The target was a bacterial plasmid stabilization protein, or possibly a single domain of it. Its binding site was a mostly helical surface with a short stretch of strand alongside, and the binder was a nanobody.

Target sequence: MNSAKFDPEAQAEFLSAVMYYEKCQEGLGRRFRLLVESAVQKIVESPFIYRTLKAPFRRYLLPKFPYSIIYSIEPDHIRIIAVAHNKRKPGYWSNRFQNLQKSSDK

Starting nanobody: QVQLVESGGSLVQPGGSLRLSCAASGRTSSIRAMGWFRQAPGKEREFVAAILLSLGITNYADSAKGRFTLSRDNTKNTVYLQMNSLKPDDTAVYYCAADRDWLQRLEGGEGAYWGQGTQVTVSS

Here is the predicted structure of the unmutated complex.
């Protein structure tokens, strides 16, 4: 397990959060980015030790920011499903997992 | 300490495609983002696309979404911009940029490295 891949919605959430914090205070978006980078590295290194939600979802709670990294463990990578603000509706991202199945199954 | 070499700029007809490349060399270990900006005559330099190297996250300007694709080859320190459905408004000098901290600074912060630029002309 040596890589992480962000869902398109998770990429948008990350970028929006970075922009939001940088507008709040110069340098704050950079701090958010660095903490997310560190969090993803820790998840890739030890993917099974962080809190399990409803399978297959796991949560890494970000320090100092009210965000969580929602991820799942895939056979060959870590899938980053959401960069979720802690005050959003719990599980709002859950149908992102199902969206990978929108083409015909075999 | 970092040199960026762009290539691929050309004259192309509307609706055509081009692929730009940017190769980074030198002390590249501190670079966290690479991307593309463009500048049309008489206009300010504007952001086109960037990738955050650590996370593989791409960001696109609204004018590029759906038509341009940024990709990279980490083993070569090279990024590519595939430009499809080109319009006359895409005519500009395209600059590769690399930065230690740049993701949300669309002007390419003071610590950014820049290439010399490659001309893209979309004309019938």
């Amino acid at each position: 397990m040596n890589s992480a891949k962000f869902d398109p919605e998770a990429q948008a959430e990350f970028l929006s959060a970075v922009m939001y914090y940088e507008k709040c205070q110069e340098g704050l978006g950079r701090r958010f980015r660095l903490l997310v980078e560190s969090a993803v590295q820790k998840i890739v290194e030890s993917p099974f030790i962080y809190r399990t939600l409803k399978a297959p979802f796991r949560r890494y709670l970000l320090p100092k920011f009210p965000y969580s990294i929602i991820y799942s463990i895939e056979p060959d990578h870590i899938r980053i499903i959401a960069v979720a603000h802690n005050k959003r509706k719990p599980g709002y991202w859950s149908n992102r997992f199902q969206n990978l199945q929108k083409s015909s199954d075999k | 300490q970092v040199q960026l070499v762009e290539s691929g700029g050309s004259l192309v007809q509307p609706g055509g495609s081009l692929r730009l490349s940017c190769a980074a060399s030198g002390r590249t270990s501190s670079i966290r983002a690479m991307g593309w900006f463009r500048q049309a005559p008489g206009k300010e330099r504007e952001f086109v696309a960037a990738i955050l190297l650590s996370l593989g996250i791409t960001n696109y300007a609204d004018s590029a979404k759906g038509r341009f694709t940024l990709s990279r080859d980490n083993t070569k320190n090279t990024v590519y911009l595939q430009m499809n459905s080109l319009k006359p408004d895409d005519t500009a000098v395209y600059y590769c940029a690399a930065d230690r901290d740049w993701l949300q600074r669309l002007e390419g912060g003071e610590g950014a490295y820049w290439g010399q630029g490659t001309q893209v002309t979309v004309s019938s």

All structures and binding effects described here were computed, and none was measured at the bench. Residues are numbered sequentially along each chain, without an antibody numbering scheme.

The site combined hydrophobic target residues, including F6, F14, L15, V18, M19 and V40, with polar Q11 and charged E22, R30, R33 and E37. At the start, the nanobody's CDR2 loop laid L52, L55 and I57 around target F14, while its S54 and T58 hydrogen-bonded to target E37 and Q11, respectively. R32 in CDR1 formed a salt bridge with target E37, as did D101 in CDR3 with target R33. Every change was in the nanobody, and each mutant was built on the best design so far.

W102->I + L106->M + E110->R was predicted to be harmful. None of these CDR3 residues had been in steady contact with the target, and the mutant could not be placed on it reliably, so the contacts offered no explanation. The starting design was kept.

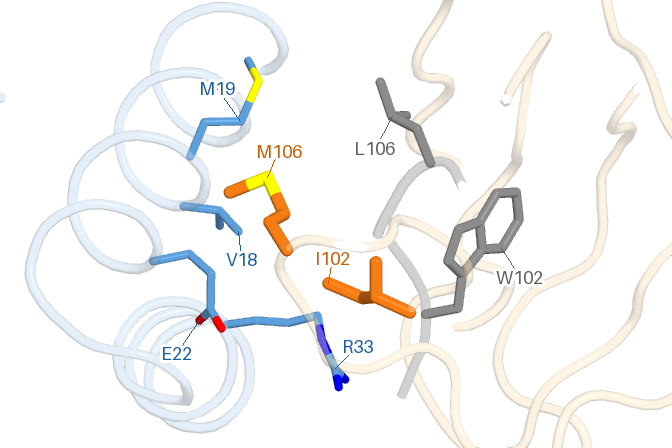
W102->I + L106->M near target V18, M19, E22 and R33, with old side chains in gray, new ones in orange and target residues in blue. These views use one predicted model apiece and draw its polar contacts as dashes; the text counts only contacts that most of the models share.

With I57->V + R105->I + E107->G, predicted affinity rose. The smaller valine still rested against target F6, Q11 and F14 but no longer reached L15. R105 had only grazed target E22, and neither I105 nor G107 made a lasting contact. Elsewhere in CDR3, L103 settled against target V18 and E22 while D101 left target R30. The loop may have shifted to bury its leucine, though no single change could be credited. This mutant became the best design so far.

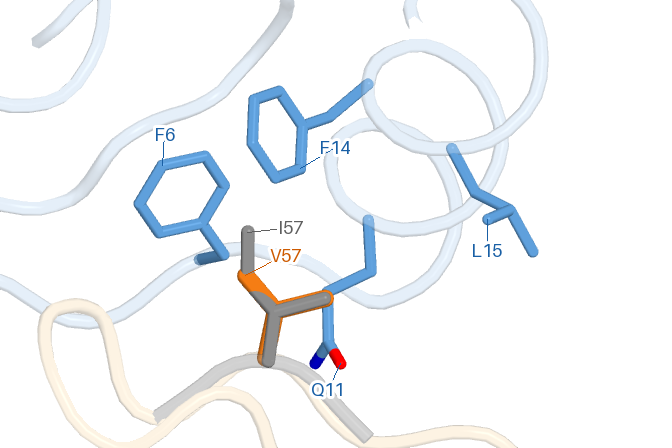
I57->V beside target F6, Q11, F14 and L15.

L55->P + N59->G + L103->T was predicted to be strongly deleterious and was discarded. L55 had nestled among target F6, F14, E37 and V40, L103 had covered target V18 and E22, and N59 had merely brushed target L15. No dependable binding arrangement emerged afterwards. Losing both leucines probably removed important hydrophobic surface, and proline and glycine may also have disturbed the CDR2 backbone.

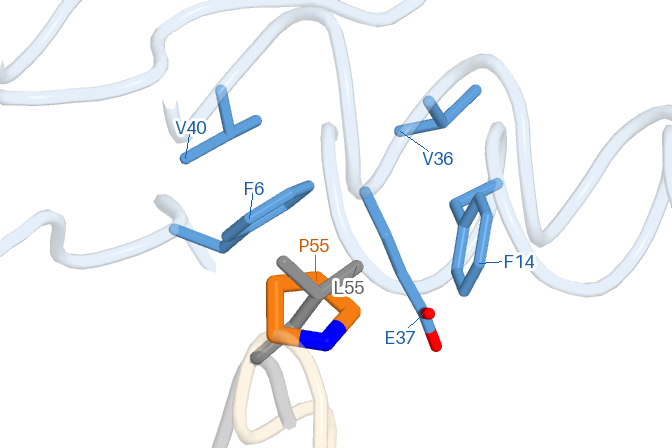
L55->P laid onto the earlier design's pose, with target F6, F14, V36, E37 and V40.

R32->H + Q104->R + L106->M was predicted to be neutral. Histidine, which is mostly uncharged, replaced a positive charge lying close to target R33, and methionine at 106 leaned on target L15, which leucine had only skimmed. Position 104 had no steady partner before or after. These apparent gains were either too small to matter or offset by the new arginine, and the mutant was not adopted.

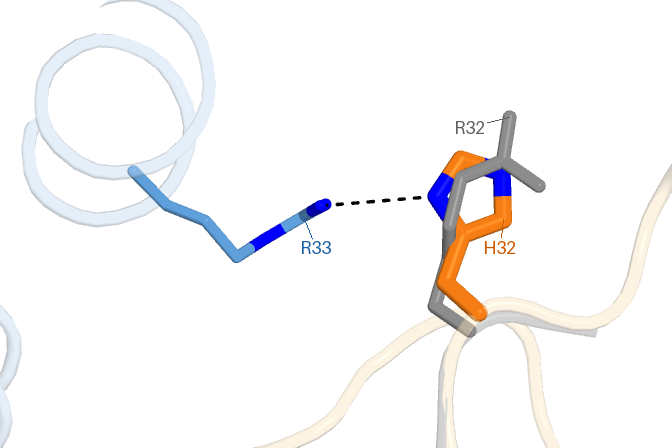
R32->H next to target R33.

Predicted affinity fell steeply with S54->N + D101->A + L103->R, which was dropped. S54 had hydrogen-bonded to target E37 and L103 had lain against target V18 and E22, whereas D101 no longer had a stable contact to lose. The mutant's placement was uncertain. Plausibly, asparagine did not fit where serine had, or a charged arginine suited target V18 poorly despite the acidic E22 nearby.

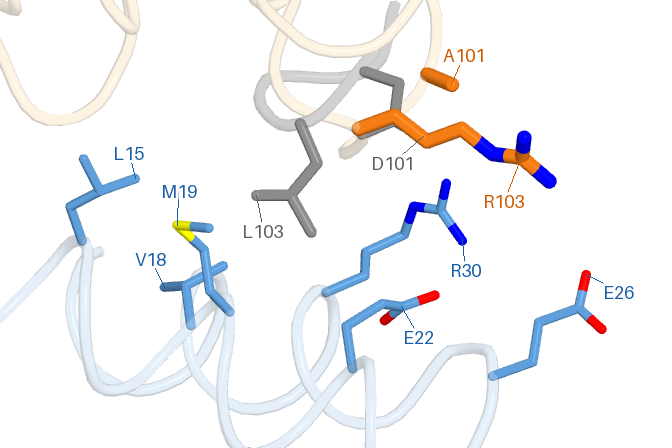
L103->R + D101->A superimposed on the earlier design's pose, near target V18, M19, E22 and R30.

R32->W + S54->R + T58->H was predicted to be very harmful and was set aside. The small hydroxyl-bearing residues S54 and T58 had hydrogen-bonded to target E37 and Q11, and their larger replacements may have crowded those positions. Although tryptophan removed the positive charge near target R33, the mutant yielded no trustworthy complex.

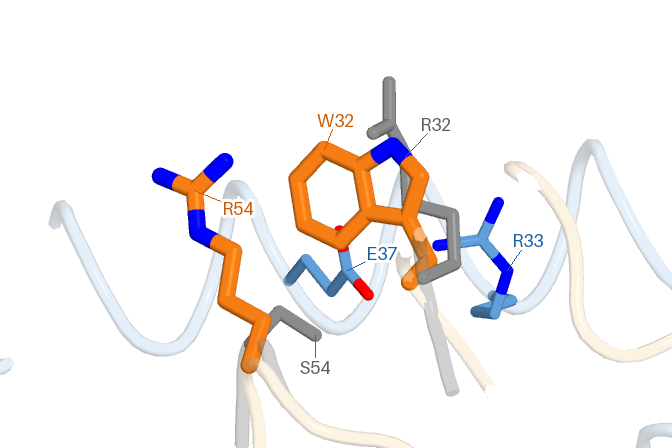
R32->W + S54->R with target R33 and E37.

For V57->L + R100->Y + L103->I, predicted affinity decreased. L57 kept the valine's partners, and Y100 touched target R33 as lightly as arginine had. I103 retained target V18 and E22 and added G29, while nanobody W102 came to rest on target R33. The contacts did not explain the loss, which showed that touching more residues need not mean a better fit. The best design so far stayed as it was.

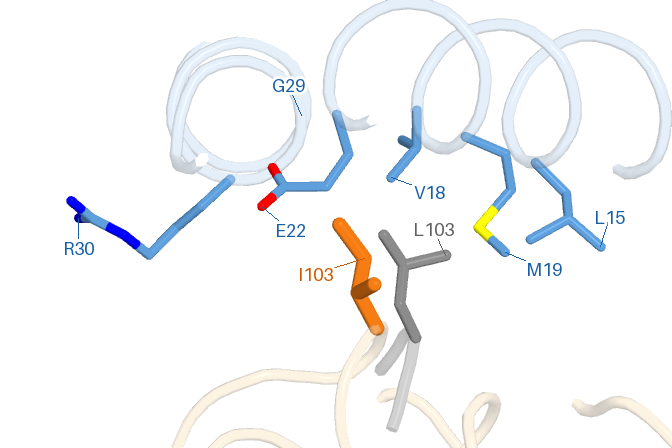
L103->I among target L15, V18, M19, E22, G29 and R30.

With R32->H + W102->I + L106->M, the modelled interface improved greatly. H32 removed the like-charge pairing with target R33, I102 took over the packing that W102 had by then made with target L15, and M106 lightly touched target M19. Nanobody V57 also gained contact with target L15. All three changes were carried forward.

The earlier neutral mutant had shared R32->H + L106->M, so the difference lay in gaining I102, keeping Q104, or both. A compact side chain at 102 may have let the loops close more snugly around target L15. Yet W102->I + L106->M had been predicted to be harmful alongside E110->R in the starting design, so any benefit seemed to depend on context.

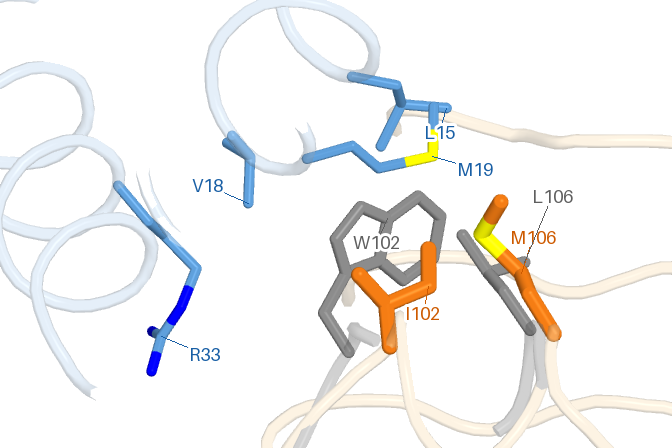
W102->I + L106->M beside target L15, V18, M19 and R33.

L55->F + V57->L + L103->F sharply lowered predicted affinity and was not kept. Each replacement was hydrophobic but larger. F55 lost target F14, L57 lost target L15, and F103 exchanged target M19 for R30. Nanobody S54 also stopped packing against target E37, and a salt bridge from D101 to target R33 did not compensate. The extra bulk probably disrupted an already close fit.

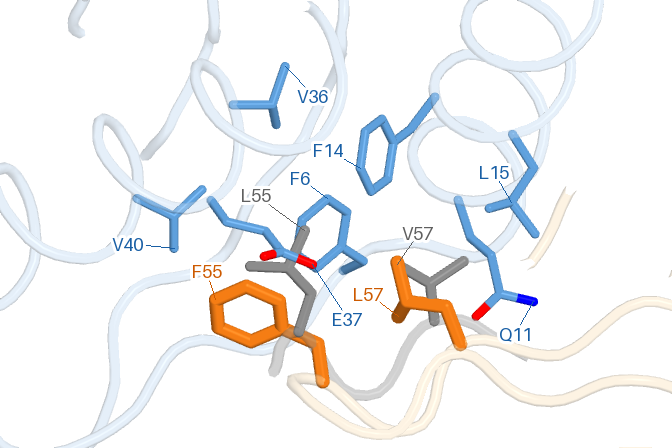
L55->F + V57->L with target F6, Q11, F14, L15, E37 and V40.

L55->V + N59->D + R100->K was predicted to be deleterious and was rejected. The shorter V55 held on to target F6 but lost F14, E37 and V40. D59 remained at the fringe of target L15, and K100 no longer sat beside the like-charged target R30. Lost packing at 55 was the likeliest cause, suggesting that the leucine's reach mattered as well as its hydrophobicity.

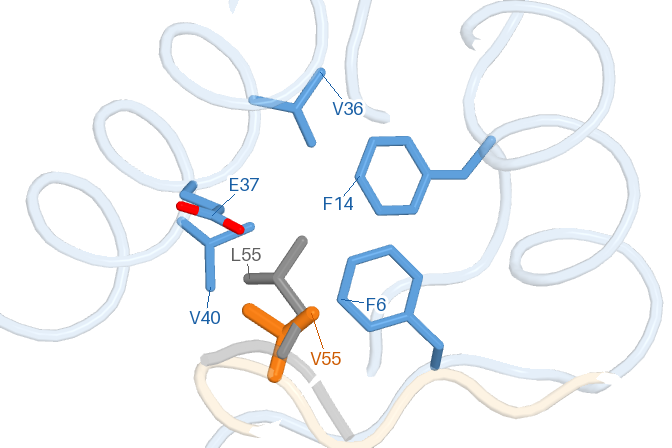
L55->V facing target F6, F14, V36, E37 and V40.

The modelled interface deteriorated with H32->R + I102->F + M106->L. Arginine again put a positive charge near target R33, F102 still lay on target L15, and L106 made only glancing contacts. Nanobody L103 lost its hold on target M19. Renewed repulsion, an aromatic ring displacing CDR3, or both could have been responsible. H32, I102 and M106 were retained.

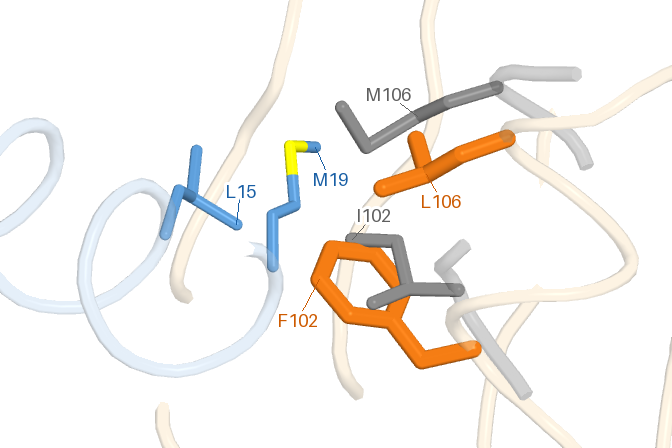
I102->F + M106->L near target L15 and M19.

L52->F + L55->R + G56->S brought a large fall in predicted affinity and was abandoned. L52 had rested on target F14 and R33, and G56 had just reached target Q11. The mutant found no convincing position on the target. Arginine at 55 was a natural suspect, because burying a charge among target F6, F14 and V40 would be costly, but its effect was not isolated.

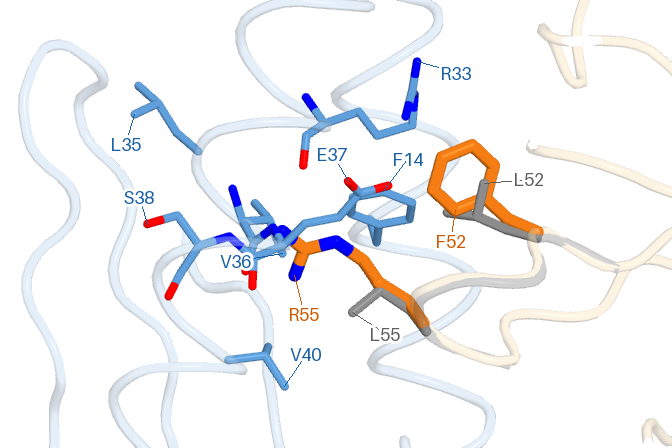
L55->R + L52->F overlaid on the earlier design's pose, with target F14, R33, V36, E37 and V40.

L52->M + S54->K + L103->V was predicted to be harmful and went no further. M52 and V103 kept the same target partners as the leucines they replaced. K54 lay against target E37 but lost the serine's hydrogen bond and formed no salt bridge in return. That loss may have contributed, and a new salt bridge between nanobody D101 and target R33 did not rescue the mutant.

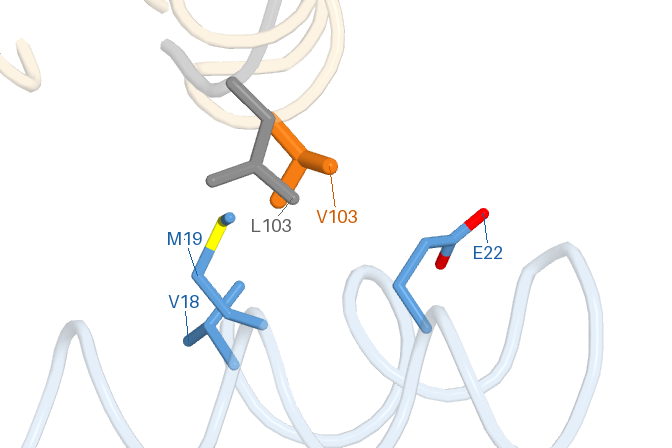
L103->V against target V18, M19 and E22.

Predicted affinity decreased markedly for S54->T + L55->F + L103->R, so it was discarded. The original residues had supplied the hydrogen bond to target E37 and packing around target F14 and V18, and no reliable complex was obtained without them. F55 and R103 had each appeared in a mutant with a large predicted loss, which again pointed to a preference for leucine at both positions.

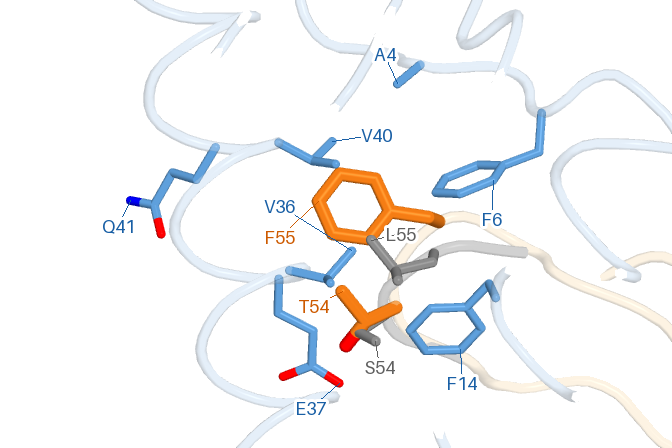
L55->F + S54->T placed on the earlier design's pose, near target F6, F14, E37 and V40.

With L52->W + R100->E + I102->V, predicted affinity fell. W52 extended to target L15 and V18, and E100 turned repulsion from target R30 into salt bridges with R30 and R33. However, V102 and V57 both lost target L15, L103 lost target M19, and S54 lost its hydrogen bond to target E37. The new interactions apparently did not repay the disruption of the existing ones, and the changes were dropped.

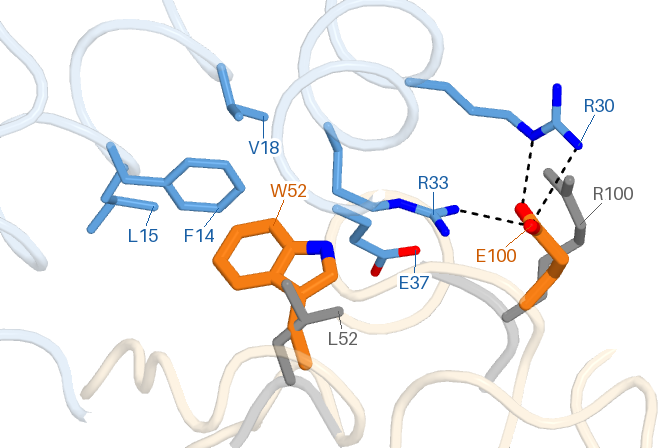
L52->W + R100->E among target F14, L15, V18, R30, R33 and E37.

L55->T + T58->W + N59->F was predicted to be highly deleterious and was not adopted. How it would sit on the target remained unresolved. Threonine probably filled the hydrophobic space by target F6, F14 and V40 poorly, while the adjacent aromatic rings at 58 and 59 may have obstructed hydrogen bonding to target Q11.

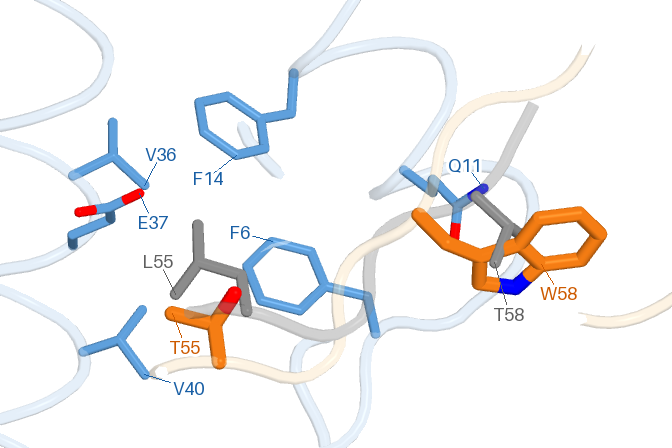
L55->T + T58->W mapped onto the earlier design's pose, with target F6, Q11, F14, E37 and V40.

The modelled interface deteriorated severely with S54->R + T58->L + R100->E. R54 traded the serine's hydrogen bond for a salt bridge with target E37, L58 kept only the backbone hydrogen bond to target Q11, and E100 scarcely reached target R33. Nanobody I102 moved from target L15 to R33, which nanobody L52 released. Matching the charge of target E37 seemed a poor exchange for the short hydrogen bonds and the packing around them, and the mutant was rejected.

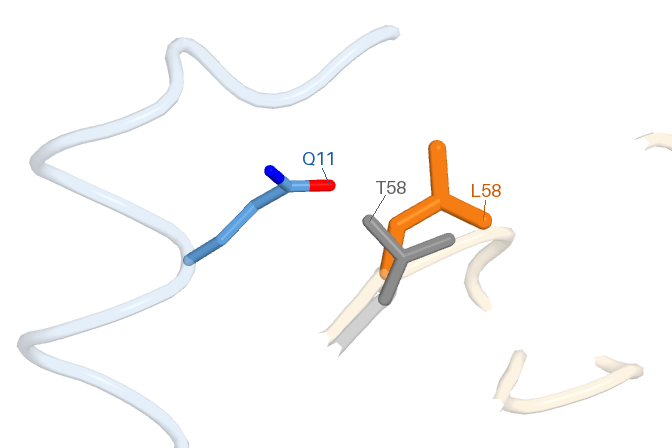
T58->L beside target Q11.

The best design overall carried R32->H + I57->V + W102->I + R105->I + L106->M + E107->G. Its predicted affinity was far above that of the starting nanobody, and its interface was modelled with confidence.

Final nanobody: QVQLVESGGSLVQPGGSLRLSCAASGRTSSIHAMGWFRQAPGKEREFVAAILLSLGVTNYADSAKGRFTLSRDNTKNTVYLQMNSLKPDDTAVYYCAADRDILQIMGGGEGAYWGQGTQVTVSS

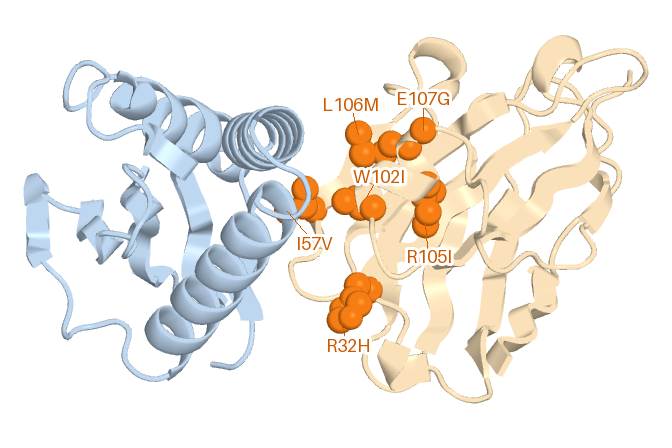
The whole final complex, with the target in pale blue, the nanobody in pale orange and side chains that differ from the start as orange spheres.

The predictions favored a binder that covered this target's hydrophobic surface with moderately sized aliphatic side chains. In CDR2, that meant L52 against target F14 and R33, L55 among target F6, F14, E37 and V40, and V57 against target F6, Q11, F14 and L15. In CDR3, it meant I102 on target L15 and L103 across target V18, M19 and E22. Small hydrogen-bonding residues completed the interface, with S54 meeting target E37 and T58 meeting target Q11, while a mostly neutral histidine at 32 appeared to suit the neighborhood of target R33.

Because changes always came in groups, these preferences remained inferences. Still, predicted affinity fell in every mutant that replaced nanobody L52, S54, L55, T58 or L103. The predictions argued against aromatic bulk or charge at the aliphatic positions, against shortening the leucines, and against enlarging the hydrogen-bonding residues. They also favored preserving this close fit over adding salt bridges at its expense, even though that left nanobody R100 near the like-charged target R30.